User: The target is a PqqD family protein from Streptomyces.

Target sequence: MRRAFRKRRRKGTRDDVNIVIEAGVTAGIAEDGALTLLSPQGAPHFYAPEASAMWIALRQHGGDVRAAAAVLGSAWNADVSAVHRLLHGQVADWQRAGLVKASPEPAHAS

Starting binder: SELVREFARELKRMFESPDLNLEEAFNLWLEYLKRAKSEEEIKAIQKVFGKFLREVAREFGEESEEYKSVFRERIRVTSYFWLLEQIALLNQ

Predicted structure:
Amino acid sequence: MRRAFRKRRRKGTRDDVNIVIEAGVTAGIAEDGALTLLSPQGAPHFYAPEASAMWIALRQHGGDVRAAAAVLGSAWNADVSAVHRLLHGQVADWQRAGLVKASPEPAHAS
Amino acid sequence: SELVREFARELKRMFESPDLNLEEAFNLWLEYLKRAKSEEEIKAIQKVFGKFLREVAREFGEESEEYKSVFRERIRVTSYFWLLEQIALLNQ
Repeated sequence: MRRAFRKRRRKGTRDDVNIVIEAGVTAGIAEDGALTLLSPQGAPHFYAPEASAMWIALRQHGGDVRAAAAVLGSAWNADVSAVHRLLHGQVADWQRAGLVKASPEPAHAS
Repeated sequence: SELVREFARELKRMFESPDLNLEEAFNLWLEYLKRAKSEEEIKAIQKVFGKFLREVAREFGEESEEYKSVFRERIRVTSYFWLLEQIALLNQ
């Protein structure tokens, strides 16, 4: 068995993606903080207040999941890795519902 | 602020109690949030409770249903206050 000398990868070589809102999606936040998203086809989706926070944090940071997680970690006074897991789970749910999509090219918006 | 220090002292007493009750601590947190008179006090009270829960997790773990329930409820309440702050900033 041969030990190969490994070239160090640059830190942060993971795929960084931006979350882009699908065209025609509309959002509303109720007085109690609940989020309502309407798909482009008009299908309603309802979420608790923590989803509203995730939605706003992503919008404020151009869909940058890492930046949104940092803001939410501060806002929630919670461990950033736990926030990342919650955020990724929520984004996956929104993707399955056709409400958002991932884009590796931040300069190209559909 | 004297209110924030009073809250921190109450949480410390509860943490050191052999009968620590996280739901009681959560309800105490809600009462102190209602008594707060400024955004600075609200933020400080939230920070103190966040530190308290992290200490609970460190000492006793995160696996109990009591801990999971209180953690989830805290995130929901904190998100509500954060949303109010964001809406106020947008209306400036």

Advisor: All structures and outcomes here come from computation, not from experimental measurement.

User: The binder's Ile75 rests against the target's Trp76. How is I75Y predicted to change affinity?

Advisor: It probably lowers it sharply. No reliable bound arrangement emerges, perhaps because the tyrosine ring is too bulky here.

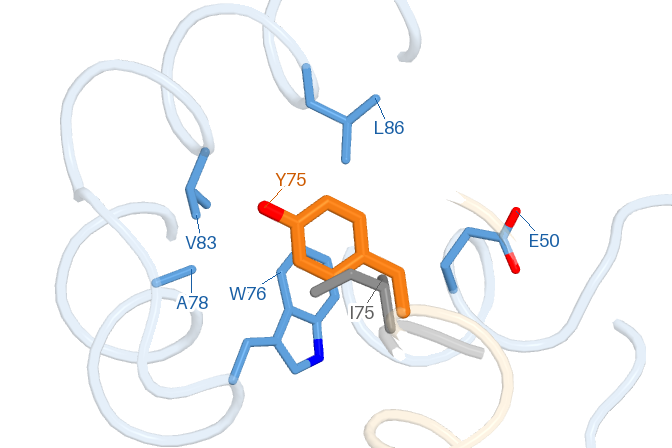
I75Y near the target's Glu50, Trp76 and Leu86, with the old side chain gray, the new one orange and target residues blue. Dashes in these pictures mark polar contacts in a single prediction; only those that persist from model to model count as bonds in the text.

User: Binder Trp82 lies against target Ala53, Ile56 and Ala75. Could W82F give a tighter predicted hold?

Advisor: No, a looser one. Phenylalanine keeps those contacts and adds target Val71, but binder Arg54 loses a hydrogen bond to the target's Asn77 backbone. The smaller ring may fill this nonpolar patch less well.

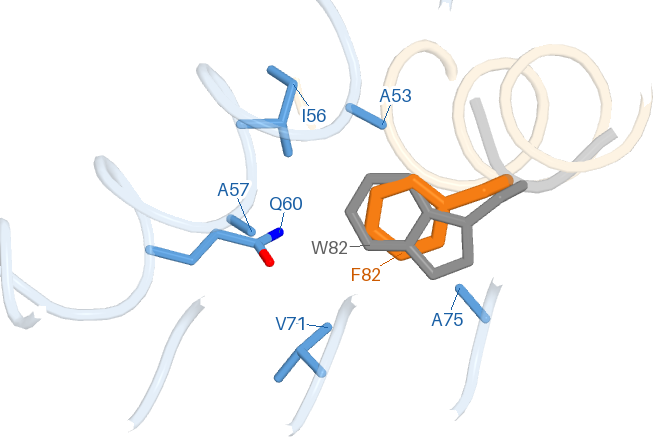
W82F among the target's Ala53, Ile56, Val71 and Ala75.

User: Binder Arg54 hydrogen-bonds to target Asn77, while binder Ser79 touches target Pro49 and Glu50 and hydrogen-bonds to Trp76. Is R54K+S79I a predicted upgrade or downgrade?

Advisor: A large downgrade, with no dependable model of the complex. Isoleucine cannot make serine's side-chain hydrogen bond, though either mutation could be responsible.

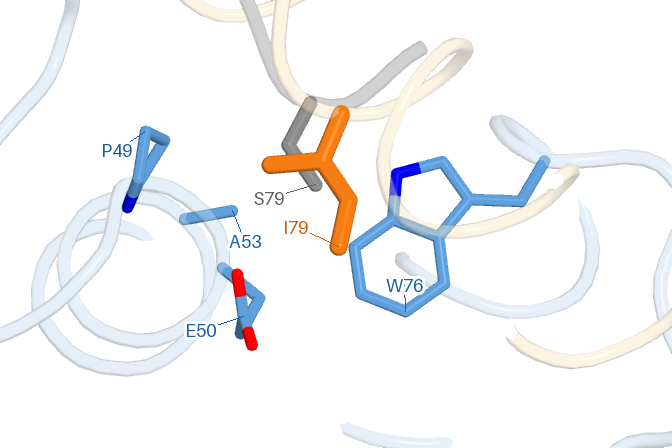
S79I beside the target's Pro49, Glu50 and Trp76.

User: Binder Ile75 contacts target Trp76, and binder Gln86 hydrogen-bonds to target Gln60. Does I75L+Q86R give better predicted affinity than the parent, the best design so far?

Advisor: No, much poorer. Leucine still meets the target's Trp76, but arginine only grazes its Ile56 and Gln60. The lost hydrogen bond may matter, as may leucine's different shape.

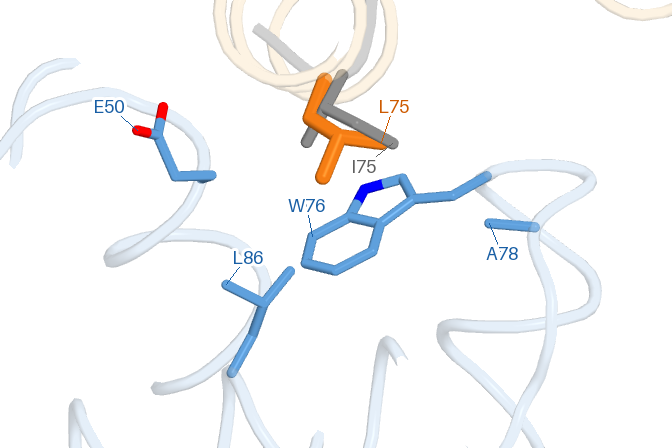
I75L near the target's Trp76, Ala78 and Leu86.

User: Binder Arg76 lies along target Ala48, Pro49 and Glu50, forming a salt bridge with the last. Binder Trp82 covers target Ala53, Ile56 and Ala75. What is the predicted effect of R76Q+W82Y?

Advisor: Decline, and a steep one. Glutamine loses the salt bridge and hardly reaches the target, while tyrosine loses target Ile56. Either loss could contribute.

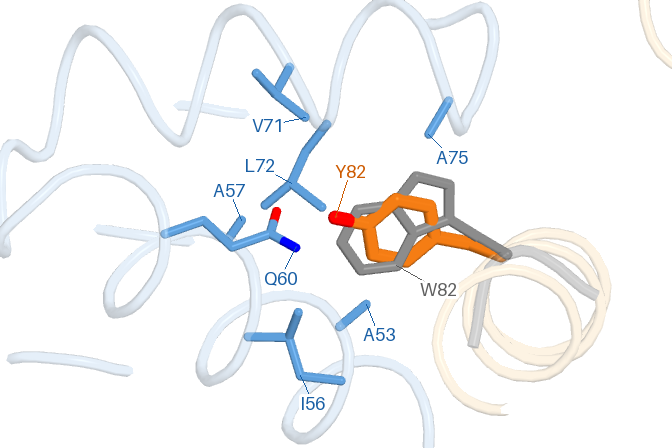
W82Y among the target's Ala53, Ile56 and Ala75.

User: Binder Leu83 sits against target Gly33, Pro49 and Ser52. How should L83I change affinity?

Advisor: It probably raises it, and this variant becomes the parent. Isoleucine keeps target Pro49 and Ser52 and trades Gly33 for Ile56. Branching closer to the backbone may fit this largely nonpolar surface better.

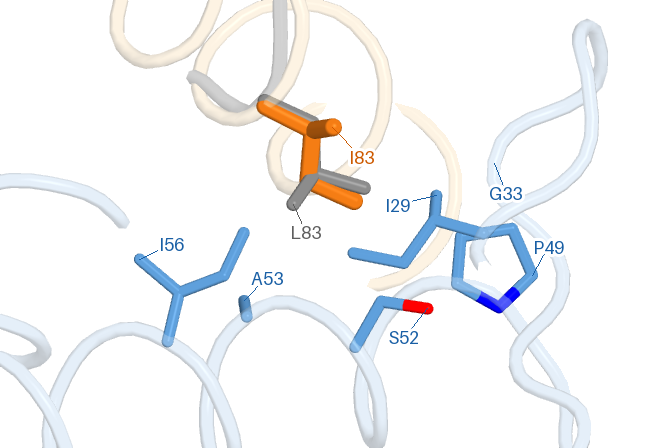
L83I with the target's Gly33, Pro49, Ser52 and Ile56.

User: Binder Tyr80 leans on target Asp32, and binder Gln86 bonds to target Gln60. Could Y80F+Q86E tighten the modelled hold?

Advisor: No, it loosens. Both contacts survive, so they don't explain the drop. Removing the hydroxyl or adding a negative charge might be unfavorable.

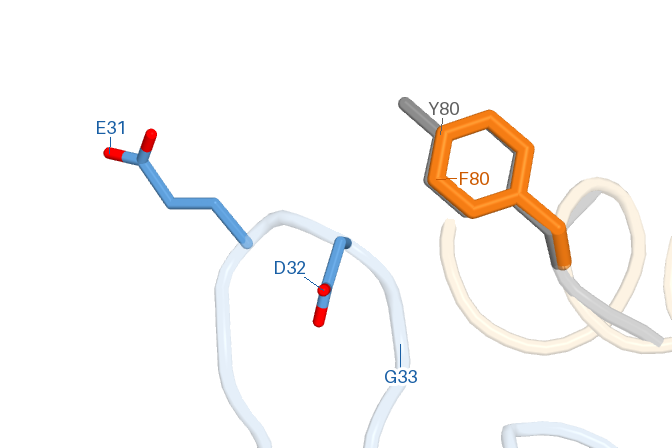
Y80F beside the target's Glu31, Asp32 and Gly33.

User: Binder Arg76 touches target Ala48 and Pro49 and pairs with Glu50. For predicted binding, is R76T an upgrade or a downgrade?

Advisor: Neither; it is a sideways move, and the parent stays. Threonine touches target Pro49 and hydrogen-bonds to Glu50, which may make up for the salt bridge.

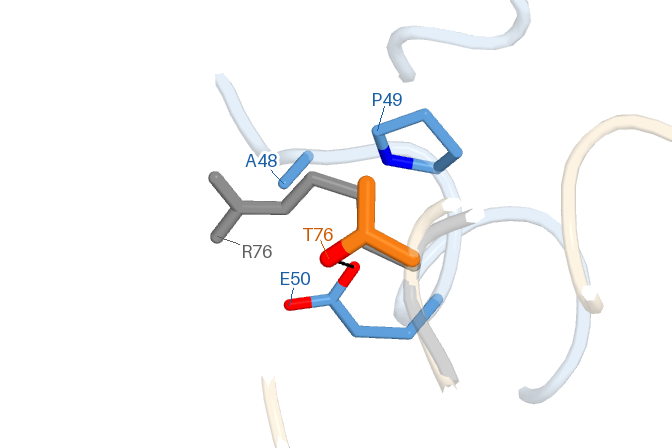
R76T next to the target's Ala48, Pro49 and Glu50.

User: Binder Ser79 nestles against target Pro49 and Glu50 and bonds to Trp76. Does S79N give better expected affinity than the parent?

Advisor: No, far poorer, and the binder finds no convincing placement. Asparagine can also hydrogen-bond, so its extra size is the likelier problem.

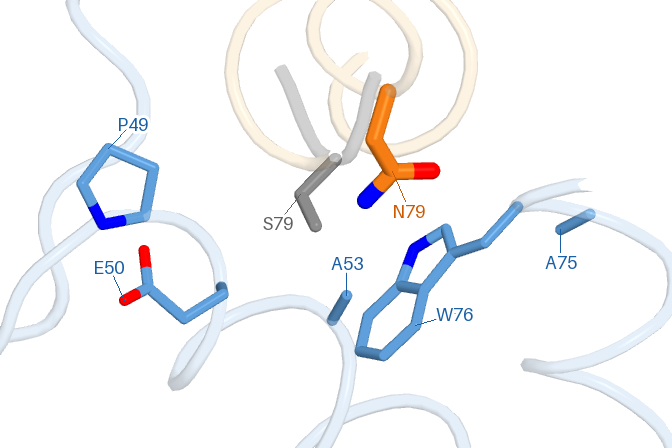
S79N among the target's Pro49, Glu50, Ala53 and Trp76.

User: Binder Thr78 and Ser79 both contact target Trp76. What verdict describes the predicted effect of T78E+S79L?

Advisor: Decline, a severe one, leaving the complex uncertain. Leucine plausibly crowds the serine's site, though glutamate's share is unknown.

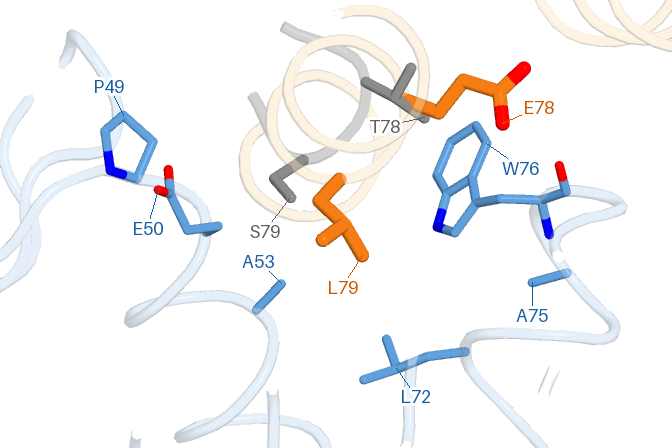
S79L+T78E near the target's Pro49, Glu50, Ala75 and Trp76.

User: Binder Arg72 forms a salt bridge with target Glu50, which binder Ser79 also touches. How does R72K+S79N change computed affinity?

Advisor: It probably lowers it greatly, again without a trustworthy bound structure. S79N does that alone, so this trial says little about lysine.

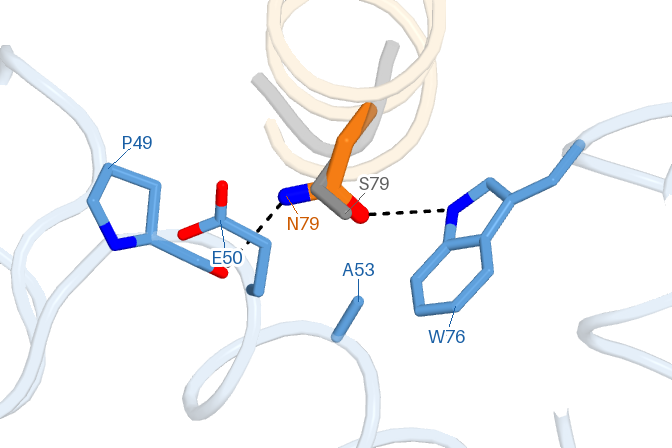
S79N facing the target's Pro49, Glu50 and Trp76.

User: Binder Ser79 bonds to target Trp76, and binder Tyr80 contacts target Asp32. Could S79I+Y80K give a tighter predicted hold?

Advisor: No, a much looser one, with no settled placement. Lysine might complement the target's acidic Glu31 and Asp32, but any benefit is probably masked by the bulky isoleucine.

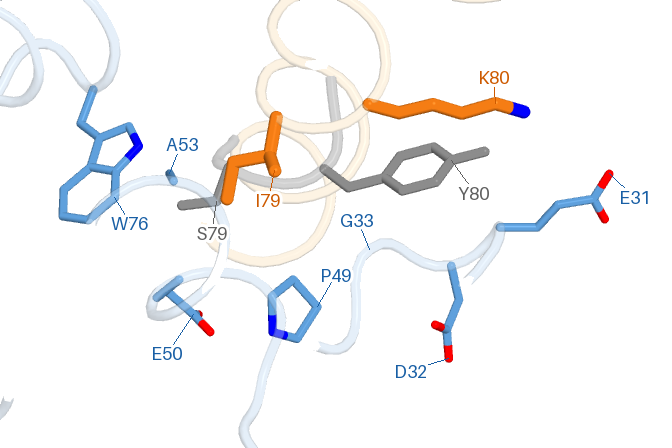
S79I+Y80K near the target's Glu31, Asp32, Pro49 and Trp76.

User: Binder Thr78 rests on target Trp76, while binder Ile87 has no consistent target contact. Is T78Q+I87R a predicted upgrade or downgrade?

Advisor: An upgrade, and both mutations enter the parent. Glutamine still rests on target Trp76 and adds hydrogen bonds to Asn77 and the backbone of Ala75 and Trp76. Arginine bonds to the target's backbone at Ile29 and Ala30. Binder Arg54 loses a bond to target Asn77 and binder Ile83 leaves target Ile56, but the longer polar side chains apparently more than compensate. Their separate contributions are unknown.

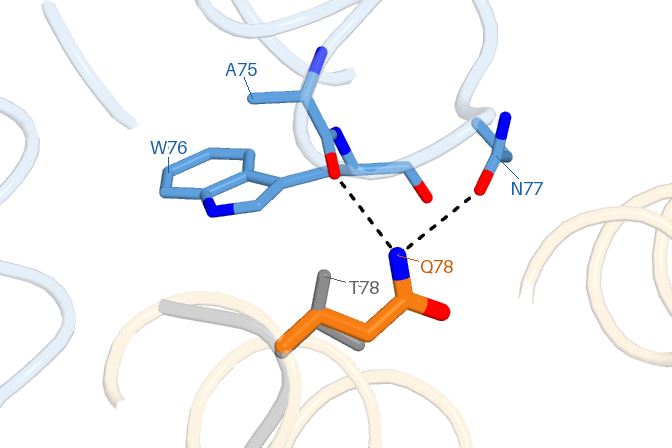
T78Q beside the target's Ala75, Trp76 and Asn77.

User: Binder Ile75 and Ser79 both contact target Glu50 and Trp76. Does I75R+S79Q beat the parent's predicted affinity?

Advisor: No, it falls far short and yields no credible complex. Both side chains grow, probably overfilling the space around the target's tryptophan.

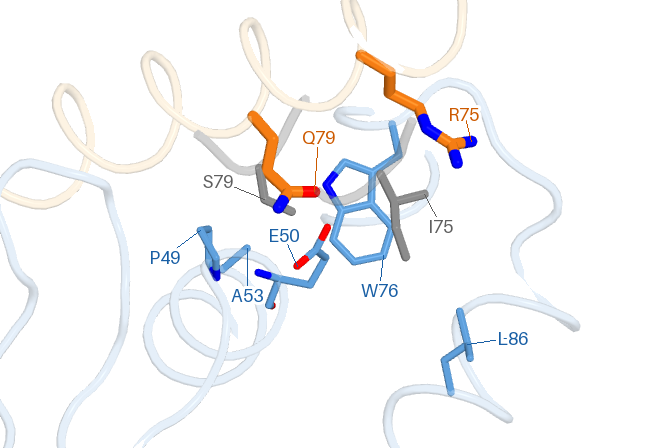
S79Q+I75R near the target's Pro49, Glu50, Trp76 and Leu86.

User: Binder Lys47 now just brushes target Asn77, and binder Gln86 bonds to target Gln60. What is the expected effect of K47V+Q86Y?

Advisor: Decline. Valine remains marginal, while tyrosine gives up the hydrogen bond to lie against target Ile56. That exchange may be the cost, although it isn't tested alone.

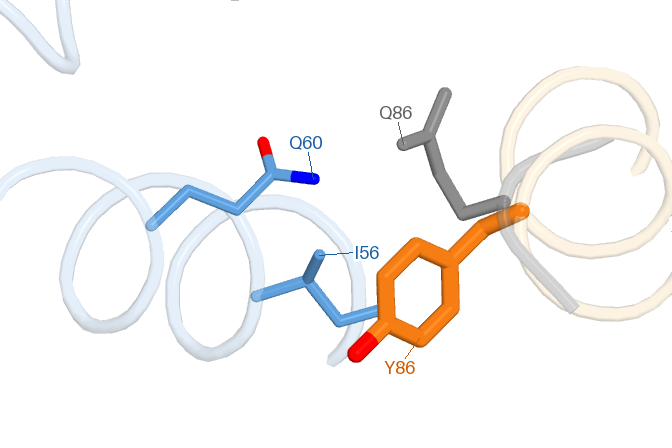
Q86Y with the target's Ile56 and Gln60.

User: Binder Arg54 bonds to the target's backbone at Asn77, and binder Arg74 at both Trp76 and Asn77. How does R54Q+R74Y change predicted affinity?

Advisor: It probably raises it, and both mutations carry forward. Those backbone bonds persist, and tyrosine also presses against target Trp76. The added packing may outweigh binder Gln78's lost bonds to target Ala75 and Asn77, though Gln54 could contribute too.

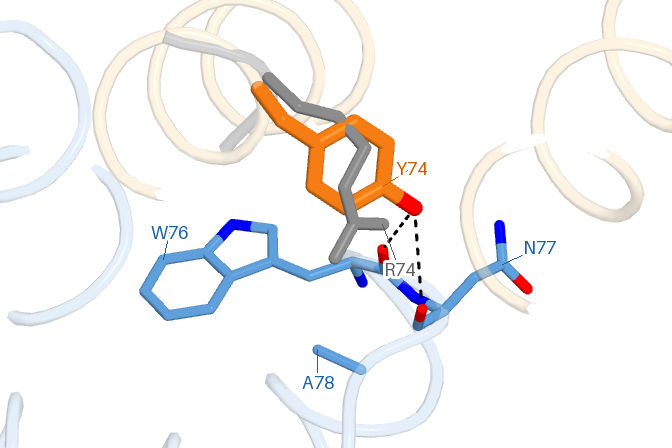
R74Y beside the target's Trp76, Asn77 and Ala78.

User: Binder Tyr74 contacts target Trp76 and bonds to the backbone there and at Asn77. Could Y74W tighten the predicted hold?

Advisor: No, it loosens it. Tryptophan keeps only the bond to the target's Trp76 backbone, while binder Gln78 loses its own bond there and binder Ile83 leaves target Gly33. The larger ring, lacking a hydroxyl, seems to fit this loop poorly.

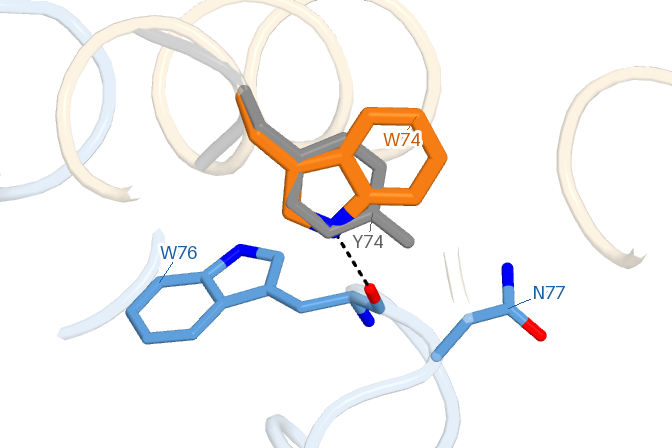
Y74W next to the target's Trp76 and Asn77.

User: Binder Tyr74 and Gln78 both lie against target Trp76 and bond to its backbone. Is Y74R+Q78N an expected upgrade or downgrade?

Advisor: A downgrade. Asparagine keeps glutamine's contacts, and arginine keeps the backbone bonds but not the packing. Elsewhere, binder Gln54, Glu62 and Arg87 lose their links to target Asn77, Arg85 and Glu31, respectively. The result fits a role for the tyrosine ring without isolating it.

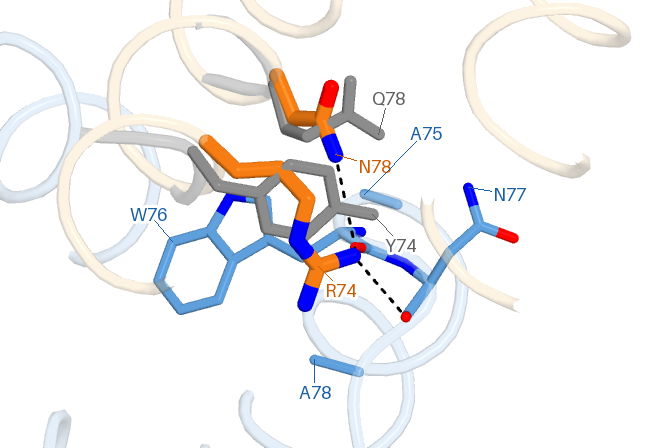
Y74R+Q78N near the target's Ala75, Trp76, Asn77 and Ala78.

User: Which design comes out best overall?

Advisor: The one carrying R54Q+R74Y+T78Q+L83I+I87R. Its interface is confidently modelled, and it is predicted to bind far better than the starting binder.

Final sequence: SELVREFARELKRMFESPDLNLEEAFNLWLEYLKRAKSEEEIKAIQKVFGKFLQEVAREFGEESEEYKSVFREYIRVQSYFWILEQRALLNQ

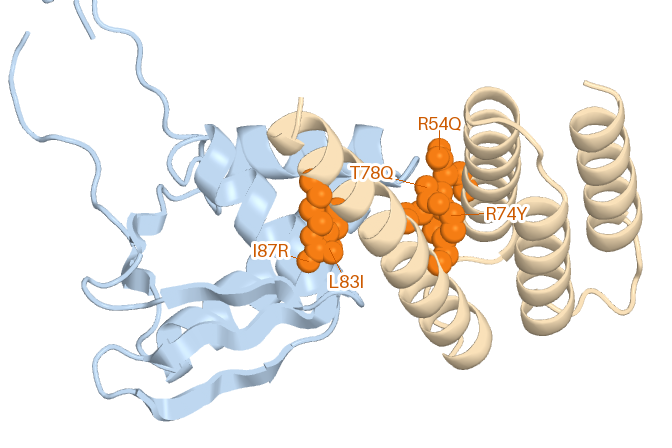
The final complex, with the target pale blue, the binder pale orange and side chains that differ from the start as orange spheres.

User: What does this target want from a binder?

Advisor: The predictions favor an interface carried mainly by the binder's fourth helix, with Tyr74, Ile75, Gln78 and Ser79 gathered around target Trp76. Position 79 appears to need a small hydrogen-bonding side chain, since every variant enlarging it fares much worse.

For nonpolar packing, they favor binder Trp82 over target Ala53, Ile56, Ala57, Val71 and Ala75, and binder Ile83 against target Pro49 and Ser52. Binder Phe71 and Tyr80 add contacts with target Leu86 and Asp32, respectively.

Around these, they favor polar side chains that reach a partner: binder Gln54 to the target's Asn77 backbone, Gln86 to its Gln60, and Arg87 to its backbone from Ile29 to Glu31. Binder Arg72 and Arg76 pair with target Glu50, though threonine serves about equally at 76.

They argue against tyrosine at binder position 75, tryptophan at 74 and a smaller ring at 82. Replacing binder Gln86 also looks unfavorable, although that evidence comes only from paired mutations.